Shaping an antibody to an S-layer homology domain

How does an antibody grip a surface where charged side chains, exposed backbone and hydrophobic patches lie side by side? Polar groups need partners to replace the water they lose, while nonpolar groups need a close fit. That is the problem posed by this site on an S-layer homology domain-containing protein from Anaerophilus nitritogenes. All structures and effects on binding described here come from computation, not experiment.

The target sequence is: SGRSATVFDPNGNITREEMATIIGKVLTQKGKEKANVNELERFSDKINIAPWADENVSLCVKEKIINGMPDNTLMPKQNANRAQGAVMLYKLYQSIQ

The starting antibody Fv, numbered sequentially along each chain, is: VH: QVQLVQSGAEVKKPGSSVKVSCKASGGIDDKFFVSWVRQAPGQGLEWMGWIAFSELFTNYAQKFQGRVIITADESSNTAYMELNSLKSEDTAVYYCAKYSQPDSDDSSGNSYGVYDIWGQGTMVTVSS VL: DIVLTQTPLSLPVSLGDQASISCRSSQSVLQNNGYTSLHWYLQKPGQSPKLLIYKISERFSGVPDRFSGSGSGTDFTLKISRVEAEDLGVYFCSQQGLGGRLTFGAGTKLELK

Folding the sequences together gives this model.
């Protein structure tokens, strides 16, 4: 389950795949069905997703929490800033309504 | 059809900032991306950066990193480009361009697009 | 970044001529997923760029069939079979690379002799 023991980065840094993992776990707790990892096939950088994040990143893609970039990448290792994180949380809220 | 309408021309002094707006007429979807591209008088096109509206994720050209801030307001379908610490060489027409998919994706779900709709341009003149 | 080199930079023509514009990339524009992001734009005087051709050879909606694109690897060509007055302006090739970065050729000015 990734870095569940150390959720907060003192510098406020969290990667997109880490955020997606947290969100994916909430989606699962709220009853969303697991996604097929085939959701990731269109992304040219899918190999960069940590194995522990695959299922939850796939779920976030299925639920349109993460939609990718113009070059068909997910940028899983990129840090999310506060505004980007807030958008992902807003989309989580919309998805579980 | 989506149209992009940009804010009006601006005259600025060196060292100041400019913020240009780009409003989309019509709905936006999960893959609504806007790039900013500028063109100095008599010169070619120079990409500045893009924003993904649905994720507020940005990517900037190295030349502008630290001076450009691209933002979006999804509720008003508007993107903004702010360029700080203006110099005379920043005199240019600034365009926004909308990313979209001119044809349907195949059954594999591939989502490739192109910047197909451009705003009318905003002339920014930097002079002392 | 990929560098796009257009030739010629200026192309004087008479109306009715065939025109041919070259764009060469510094490396392949073929992405791992098979997508090729080589596109062509026309910018008429005083106007914003307009998309003509995308994905090397696909005409954008409303573009007359006298425009055609071709090429592969690093060498690409835009052809106009019979130049009309409305075709005058500056033609840019472009590509979208890693990180969604756009690059443009320097442009080819199509103008009357």
């Amino acid at each position: 389950s990734g870095r569940s023991a150390t959720v907060f980065d003192p510098n406020g840094n969290i990667t997109r795949e880490e955020m997606a993992t947290i969100i994916g776990k909430v989606l699962t707790q709220k009853g969303k069905e697991k996604a097929n990892v085939n959701e990731l096939e269109r992304f040219s950088d899918k190999i960069n997703i940590a194995p522990w994040a695959d299922e939850n990143v796939s779920l976030c893609v299925k639920e349109k929490i993460i939609n990718g970039m113009p070059d068909n990448t997910l940028m899983p290792k990129q840090n999310a800033n506060r505004a980007q994180g807030a958008v992902m949380l807003y989309k989580l809220y919309q998805s579980i309504q | 059809q989506v149209q992009l309408v940009q804010s009006g021309a601006e005259v600025k002094k060196p060292g100041s900032s400019v913020k240009v707006s780009c409003k989309a007429s019509g709905g936006i979807d999960d893959k609504f991306f806007v790039s900013w591209v500028r063109q100095a008088p008599g010169q070619g096109l120079e990409w500045m950066g893009w924003i993904a509206f649905s994720e507020l994720f940005t990517n900037y050209a190295q030349k502008f990193q630290g001076r450009v801030i691209i933002t979006a307001d999804e509720s008003s379908n508007t993107a903004y480009m702010e360029l700080n610490s203006l110099k005379s060489e920043d005199t240019a027409v600034y365009y926004c361009a909308k990313y979209s998919q001119p044809d349907s994706d195949d059954s594999s779900g591939n989502s490739y697009g192109v910047y197909d709709i451009w705003g009318q341009g905003t002339m920014v003149t930097v002079s002392s | 970044d990929i560098v796009l080199t257009q030739t010629p930079l200026s192309l004087p023509v008479s109306l009715g001529d065939q025109a041919s514009i070259s764009c060469r990339s510094s490396q392949s524009v073929l992405q791992n997923n098979g997508y090729t992001s080589l596109h062509w734009y026309l910018q008429k005087p005083g106007q914003s760029p307009k998309l003509l051709i995308y994905k090397i050879s696909e005409r954008f909606s409303g573009v007359p069939d006298r425009f055609s694109g071709s090429g592969s690897g690093t060498d690409f060509t835009l052809k106009i079979s019979r130049v009309e007055a409305e075709d005058l302006g500056v033609y840019f090739c472009s590509q979208q690379g890693l990180g969604g970065r756009l690059t443009f050729g320097a442009g080819t000015k199509l103008e009357l002799k």

At the outset, the heavy-chain CDR-H2 loop touches target R16, the loop from N67 to P70, and a helix bearing Q84, V87 and K91. CDR-H3 and light-chain CDR-L3 meet target P70 to N72. Each step is compared with the current lead, initially this design.

Q: What follows from heavy-chain F33Y, L56A and F57L with light-chain G99S?

A: The set is predicted to destabilize the complex. Heavy-chain F33 packs against target M69 and P70, L56 against V87, and F57 against a patch including R16, M69 and M75. Light-chain G99 hydrogen-bonds through its backbone to target D71. Smaller side chains at 56 and 57 may leave gaps, but no reliable pose emerges to confirm this.

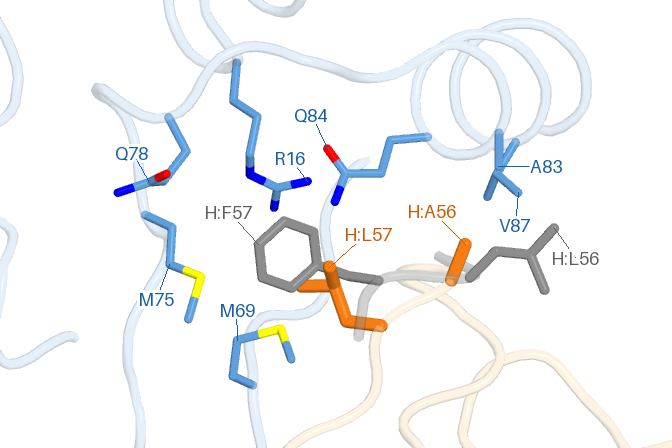
Heavy-chain F57L and L56A near target R16, M69 and V87, with old side chains gray, new ones orange and target residues blue. Dashes in these pictures mark polar contacts in a single prediction; the text follows the consensus of the predictions, so the two can differ.

Q: What about heavy-chain D30R with light-chain G100Y?

A: Strong destabilization is predicted. Heavy-chain D30 rests against target N67, and the backbone of light-chain G100 bonds to target D71. One substitution reverses a charge and the other adds a large ring; with the placement uncertain, neither can be singled out.

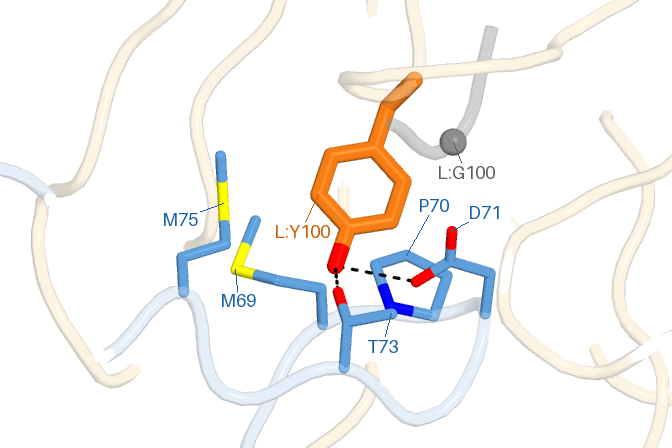
Light-chain G100Y beside target M69, D71, T73 and M75.

Q: How do heavy-chain L56M and S111Y fare?

A: They are predicted to stabilize the complex and become the current lead. M56 retains the backbone hydrogen bond to target Q84 and extends its packing from V87 to A83 and Q84, plausibly because flexible methionine follows the helix surface. Y111 gives up serine's backbone bond to target N72 and only grazes R42 and N72. Light-chain N32 also gains a hydrogen bond to the target S44 backbone, so the credit is hard to divide.

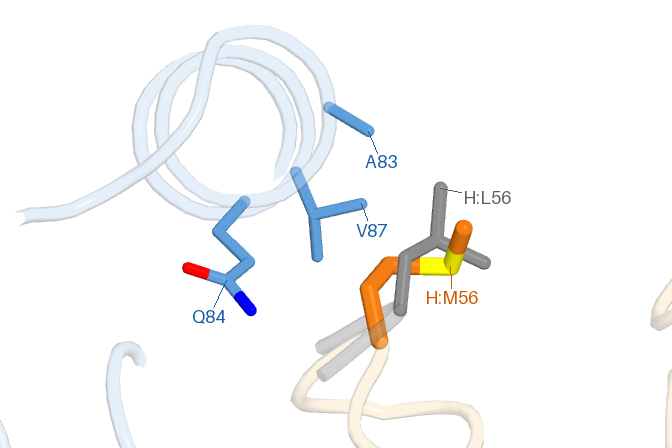
Heavy-chain L56M against target A83, Q84 and V87.

Q: What do light-chain G97R and G99T do?

A: The prediction is a less stable complex. Both CDR-L3 glycines only brush target D71. Arginine might seem a natural partner for that aspartate, but no trustworthy pose results. The loop may need glycine's small size or backbone freedom.

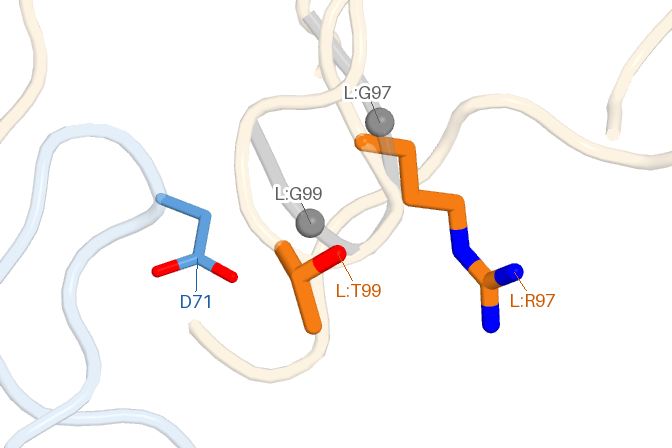
Light-chain G99T and G97R near target D71.

Q: Suppose we combine heavy-chain E55D and Y115E with light-chain N32H and Y35F?

A: This is predicted to destabilize the complex greatly. Heavy-chain E55 forms a salt bridge with target R16 and hydrogen-bonds to the backbone of N67 and G68. Aspartate keeps the charge but may lack the reach. Light-chain N32's bond to target S44 is also at stake, while the two tyrosines scarcely touch the target. The new arrangement is unresolved.

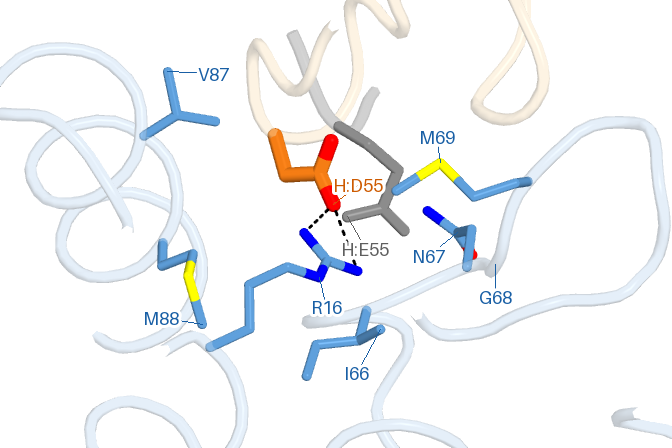
Heavy-chain E55D beside target R16, N67 and G68.

Q: And heavy-chain Y111R with light-chain G99S?

A: A large loss of stability is predicted, with no dependable pose. Heavy-chain Y111 skims target R42 and N72, and light-chain G99 skims D71. Such faint contacts do not explain the result.

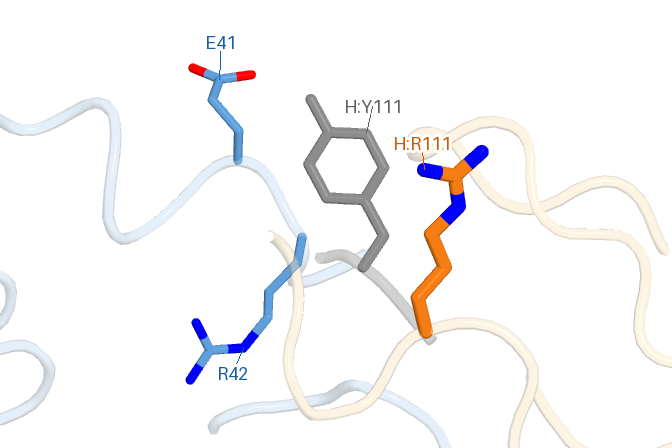
Heavy-chain Y111R near target E41 and R42.

Q: What happens with heavy-chain F33I and N110H plus light-chain N32G and G100P?

A: Together they are expected to destabilize the complex severely. The heavy-chain F33 ring covers target M69 and P70, which branched isoleucine may do less well. Glycine removes the side chain that light-chain N32 lays against target S44, and proline restricts CDR-L3. Heavy-chain N110 merely grazes target R42. Without a credible pose, the cause stays open.

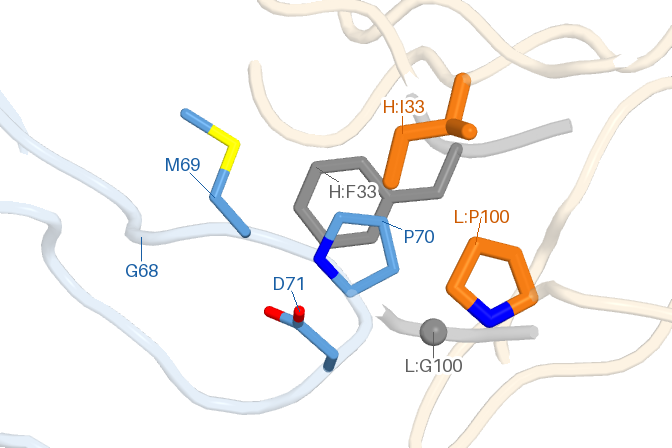
Heavy-chain F33I and light-chain G100P around target M69, P70 and D71.

Q: Where do heavy-chain D30N, E55N and Y111R with light-chain Q96I take us?

A: To a complex predicted to be less stable. Heavy-chain D30, which in the current lead pairs with target K64, loses that salt bridge. N55 loses both the bridge to target R16 and the bonds to the N67 and G68 backbone, while R111 hardly reaches N72. Light-chain I96 trades a hydrogen bond to the target P70 backbone for packing on P70 and D71. The lost polar partnerships probably outweigh that packing.

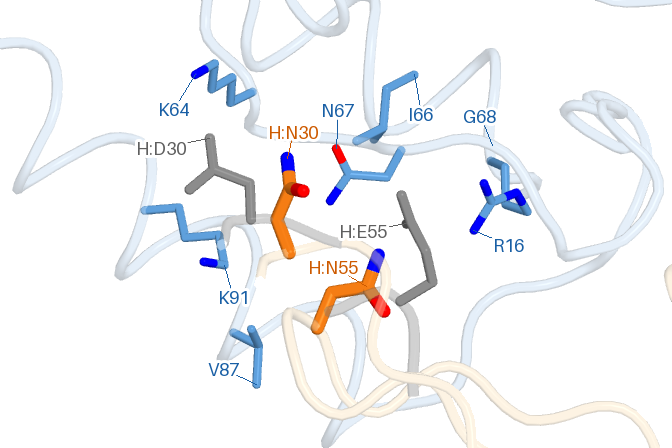
Heavy-chain E55N and D30N near target R16, K64, N67 and G68.

Q: What is the effect of heavy-chain F57M and Y112F?

A: Stabilization is predicted, and this pair joins the current lead. M57 touches the same target residues as phenylalanine did: R16, M69, M75, Q78 and Q84. F112 loses tyrosine's packing on target N72. Nearby, heavy-chain A52 gains contact with target M69 and T58 a backbone bond to Q78, though other contacts lapse. Methionine may let CDR-H2 settle differently, but its contribution is not isolated.

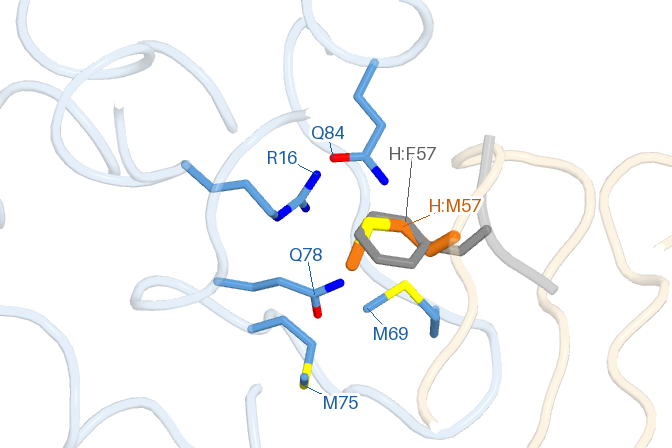
Heavy-chain F57M among target R16, M69, M75, Q78 and Q84.

Q: What comes of heavy-chain E55Y with light-chain N32M?

A: The complex is predicted to be far less stable and cannot be modelled with confidence. Tyrosine lacks the charge that pairs heavy-chain E55 with target R16, and methionine lacks the amide with which light-chain N32 could bond to the target S44 backbone.

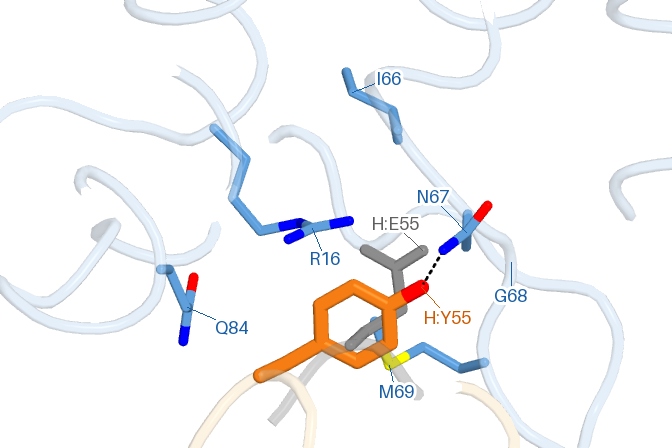
Heavy-chain E55Y beside target R16, N67 and G68.

Q: How about heavy-chain A52I and Y99R?

A: They are predicted to destabilize the complex sharply. A52 sits against target M69, and Y99 against P70 and D71. Branching at 52 might crowd the target loop, and arginine at 99 removes a ring that suits proline. Both are conjectures, since the pose is undetermined.

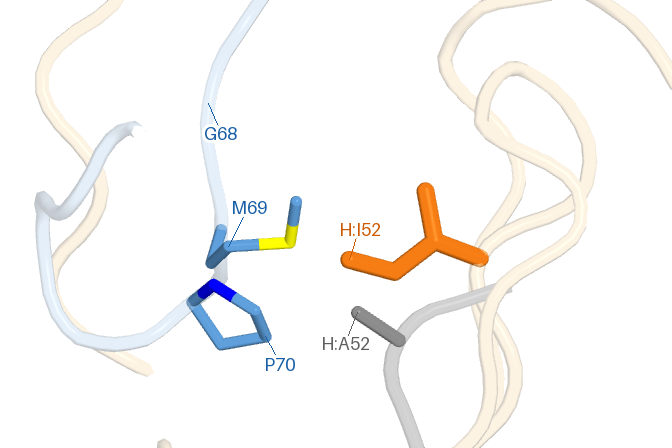
Heavy-chain A52I next to target G68, M69 and P70.

Q: What if we make light-chain N33S and Y35F?

A: Marked destabilization is the prediction. Light-chain N33 hydrogen-bonds to the target R42 backbone and packs on R42 and S44, whereas the shorter serine just brushes S44. Its neighbours Q31 and N32 lose their S44 contacts too. Position 35 has no lasting target contact before or after, so a loosened CDR-L1 edge is a plausible cause.

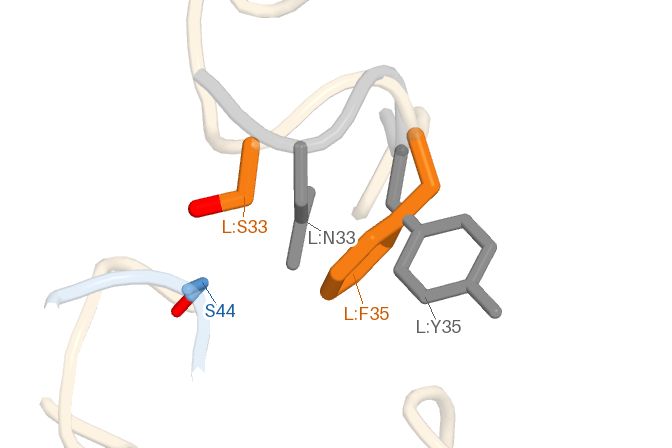
Light-chain N33S and Y35F near target S44, with the old binder laid onto the new pose.

Q: And light-chain Y35H with G99L?

A: This pair is also predicted to destabilize the complex strongly. Light-chain L99 gains a backbone bond to target D71 and packing on M75, while H35 stays out of steady contact. However, the antibody shifts, and heavy-chain F33, W50 and A52 lose contacts with target D71, M75 and M69, respectively. A local gain may cost more elsewhere.

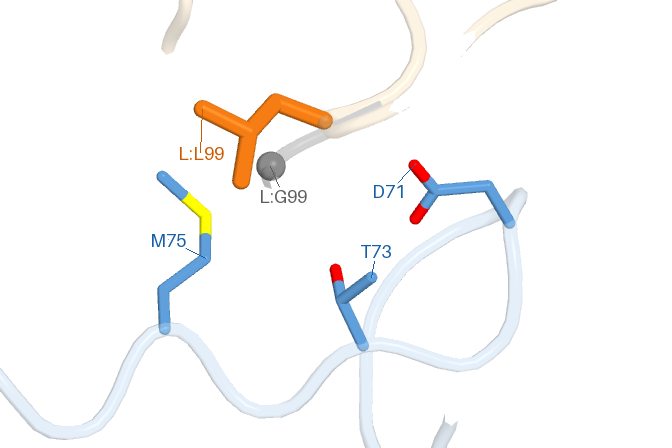
Light-chain G99L beside target D71, T73 and M75.

Q: What results from heavy-chain E55Y and M56F with light-chain Y35W and G99S?

A: A much less stable complex is predicted, with no settled pose. The charge facing target R16 disappears again, and a rigid ring replaces the methionine lying on target A83 and V87. The light-chain positions had little or no target contact to lose.

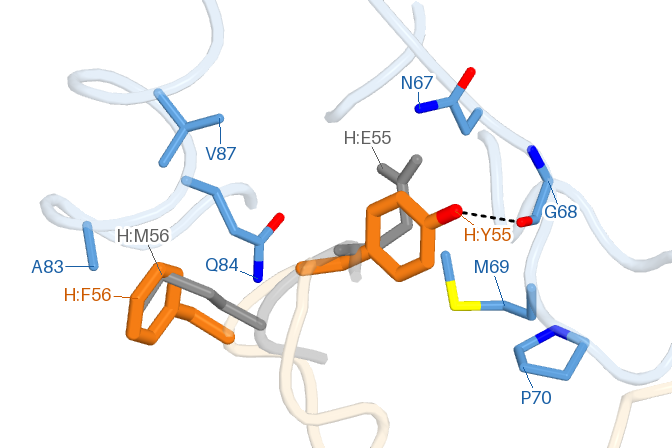
Heavy-chain E55Y and M56F near target N67, G68, A83 and V87.

Q: What do heavy-chain A52Q and G113L do alongside light-chain L98E and G100Y?

A: They are predicted to stabilize the complex greatly, giving a new current lead. Heavy-chain Q52 stays against target M69 and adds a hydrogen bond to the G68 backbone, which alanine and isoleucine side chains cannot make. Light-chain Y100, where glycine barely reached the target, packs on M69, D71 and M75 and hydrogen-bonds to D71 and T73. Light-chain E98 loses leucine's contact with target D45, and heavy-chain L113 makes no steady contact.

The pose shifts, and heavy-chain D30 regains its bridge to target K64. Q52 and Y100 are the likeliest contributors, though neither is tested alone. G100Y fared poorly beside D30R, so its value may depend on its company.

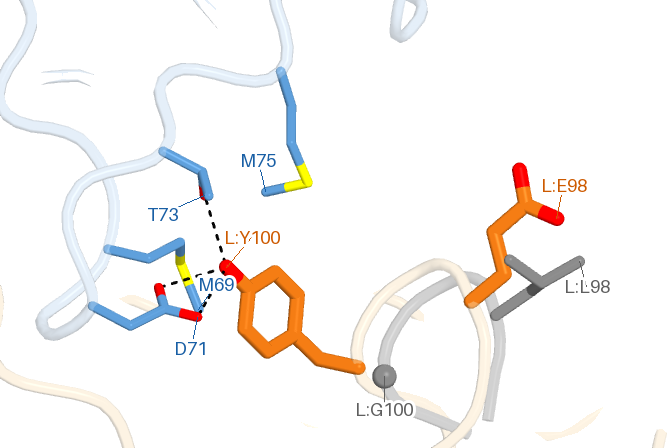
Light-chain G100Y and L98E with target M69, D71, T73 and M75, the old binder laid onto the new pose.

Q: What happens with heavy-chain D30N and Y111R?

A: Destabilization is predicted. R111 keeps tyrosine's packing on target D71 and adds a hydrogen bond to the P70 backbone. But N30 loses the K64 salt bridge and only grazes N67, and heavy-chain K31, W50 and M56 each lose a contact. The missing charge may matter, although every design containing R111 also fell behind.

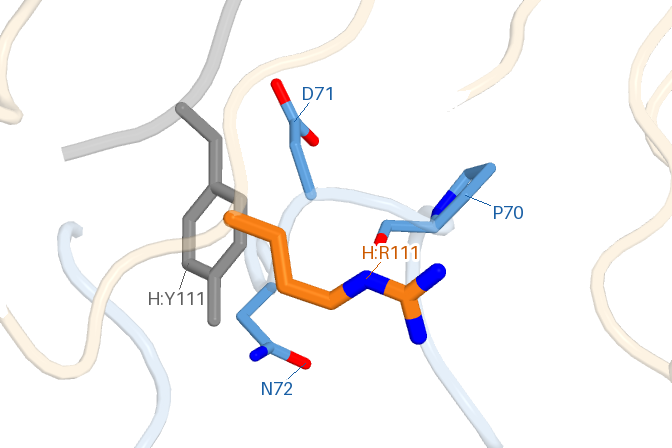
Heavy-chain Y111R near target P70, D71 and N72, with the old binder laid onto the new pose.

The best design overall carries heavy-chain A52Q, L56M, F57M, S111Y, Y112F and G113L with light-chain L98E and G100Y. Its interface is confidently modelled, and it is predicted to form a far more stable complex than the starting design.

Its sequence is: VH: QVQLVQSGAEVKKPGSSVKVSCKASGGIDDKFFVSWVRQAPGQGLEWMGWIQFSEMMTNYAQKFQGRVIITADESSNTAYMELNSLKSEDTAVYYCAKYSQPDSDDSSGNYFLVYDIWGQGTMVTVSS VL: DIVLTQTPLSLPVSLGDQASISCRSSQSVLQNNGYTSLHWYLQKPGQSPKLLIYKISERFSGVPDRFSGSGSGTDFTLKISRVEAEDLGVYFCSQQGEGYRLTFGAGTKLELK

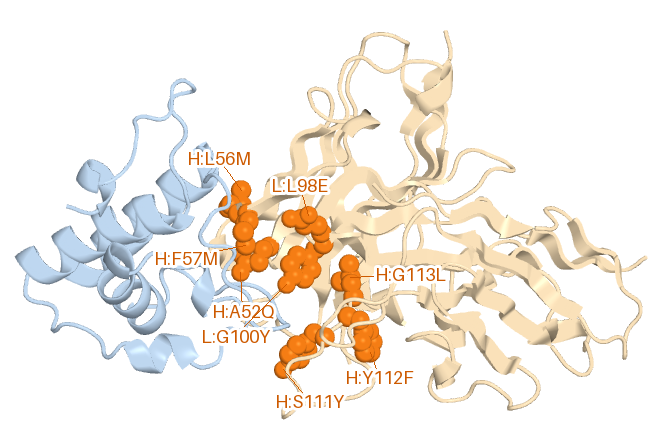
The final complex, with the target pale blue, the binder pale orange and side chains that differ from the start as orange spheres.

What does this target want? The predictions favor a nonpolar cover over target M69, P70 and M75, supplied by heavy-chain F33, W50, M57 and Y99 and light-chain Y100, with heavy-chain M56 on target A83 and V87. Around it they favor acids at heavy-chain 55 and 30, facing target R16 and K64. They also favor hydrogen-bonding side chains: heavy-chain E55 and Q52 for the exposed backbone at target N67 and G68, and light-chain Y100 for target D71 and T73.

The predictions disfavor designs that remove those acids, shorten heavy-chain E55 or light-chain N33, replace light-chain G99, or put arginine at heavy-chain 111. Because every step combined substitutions, these preferences are inferences from combinations.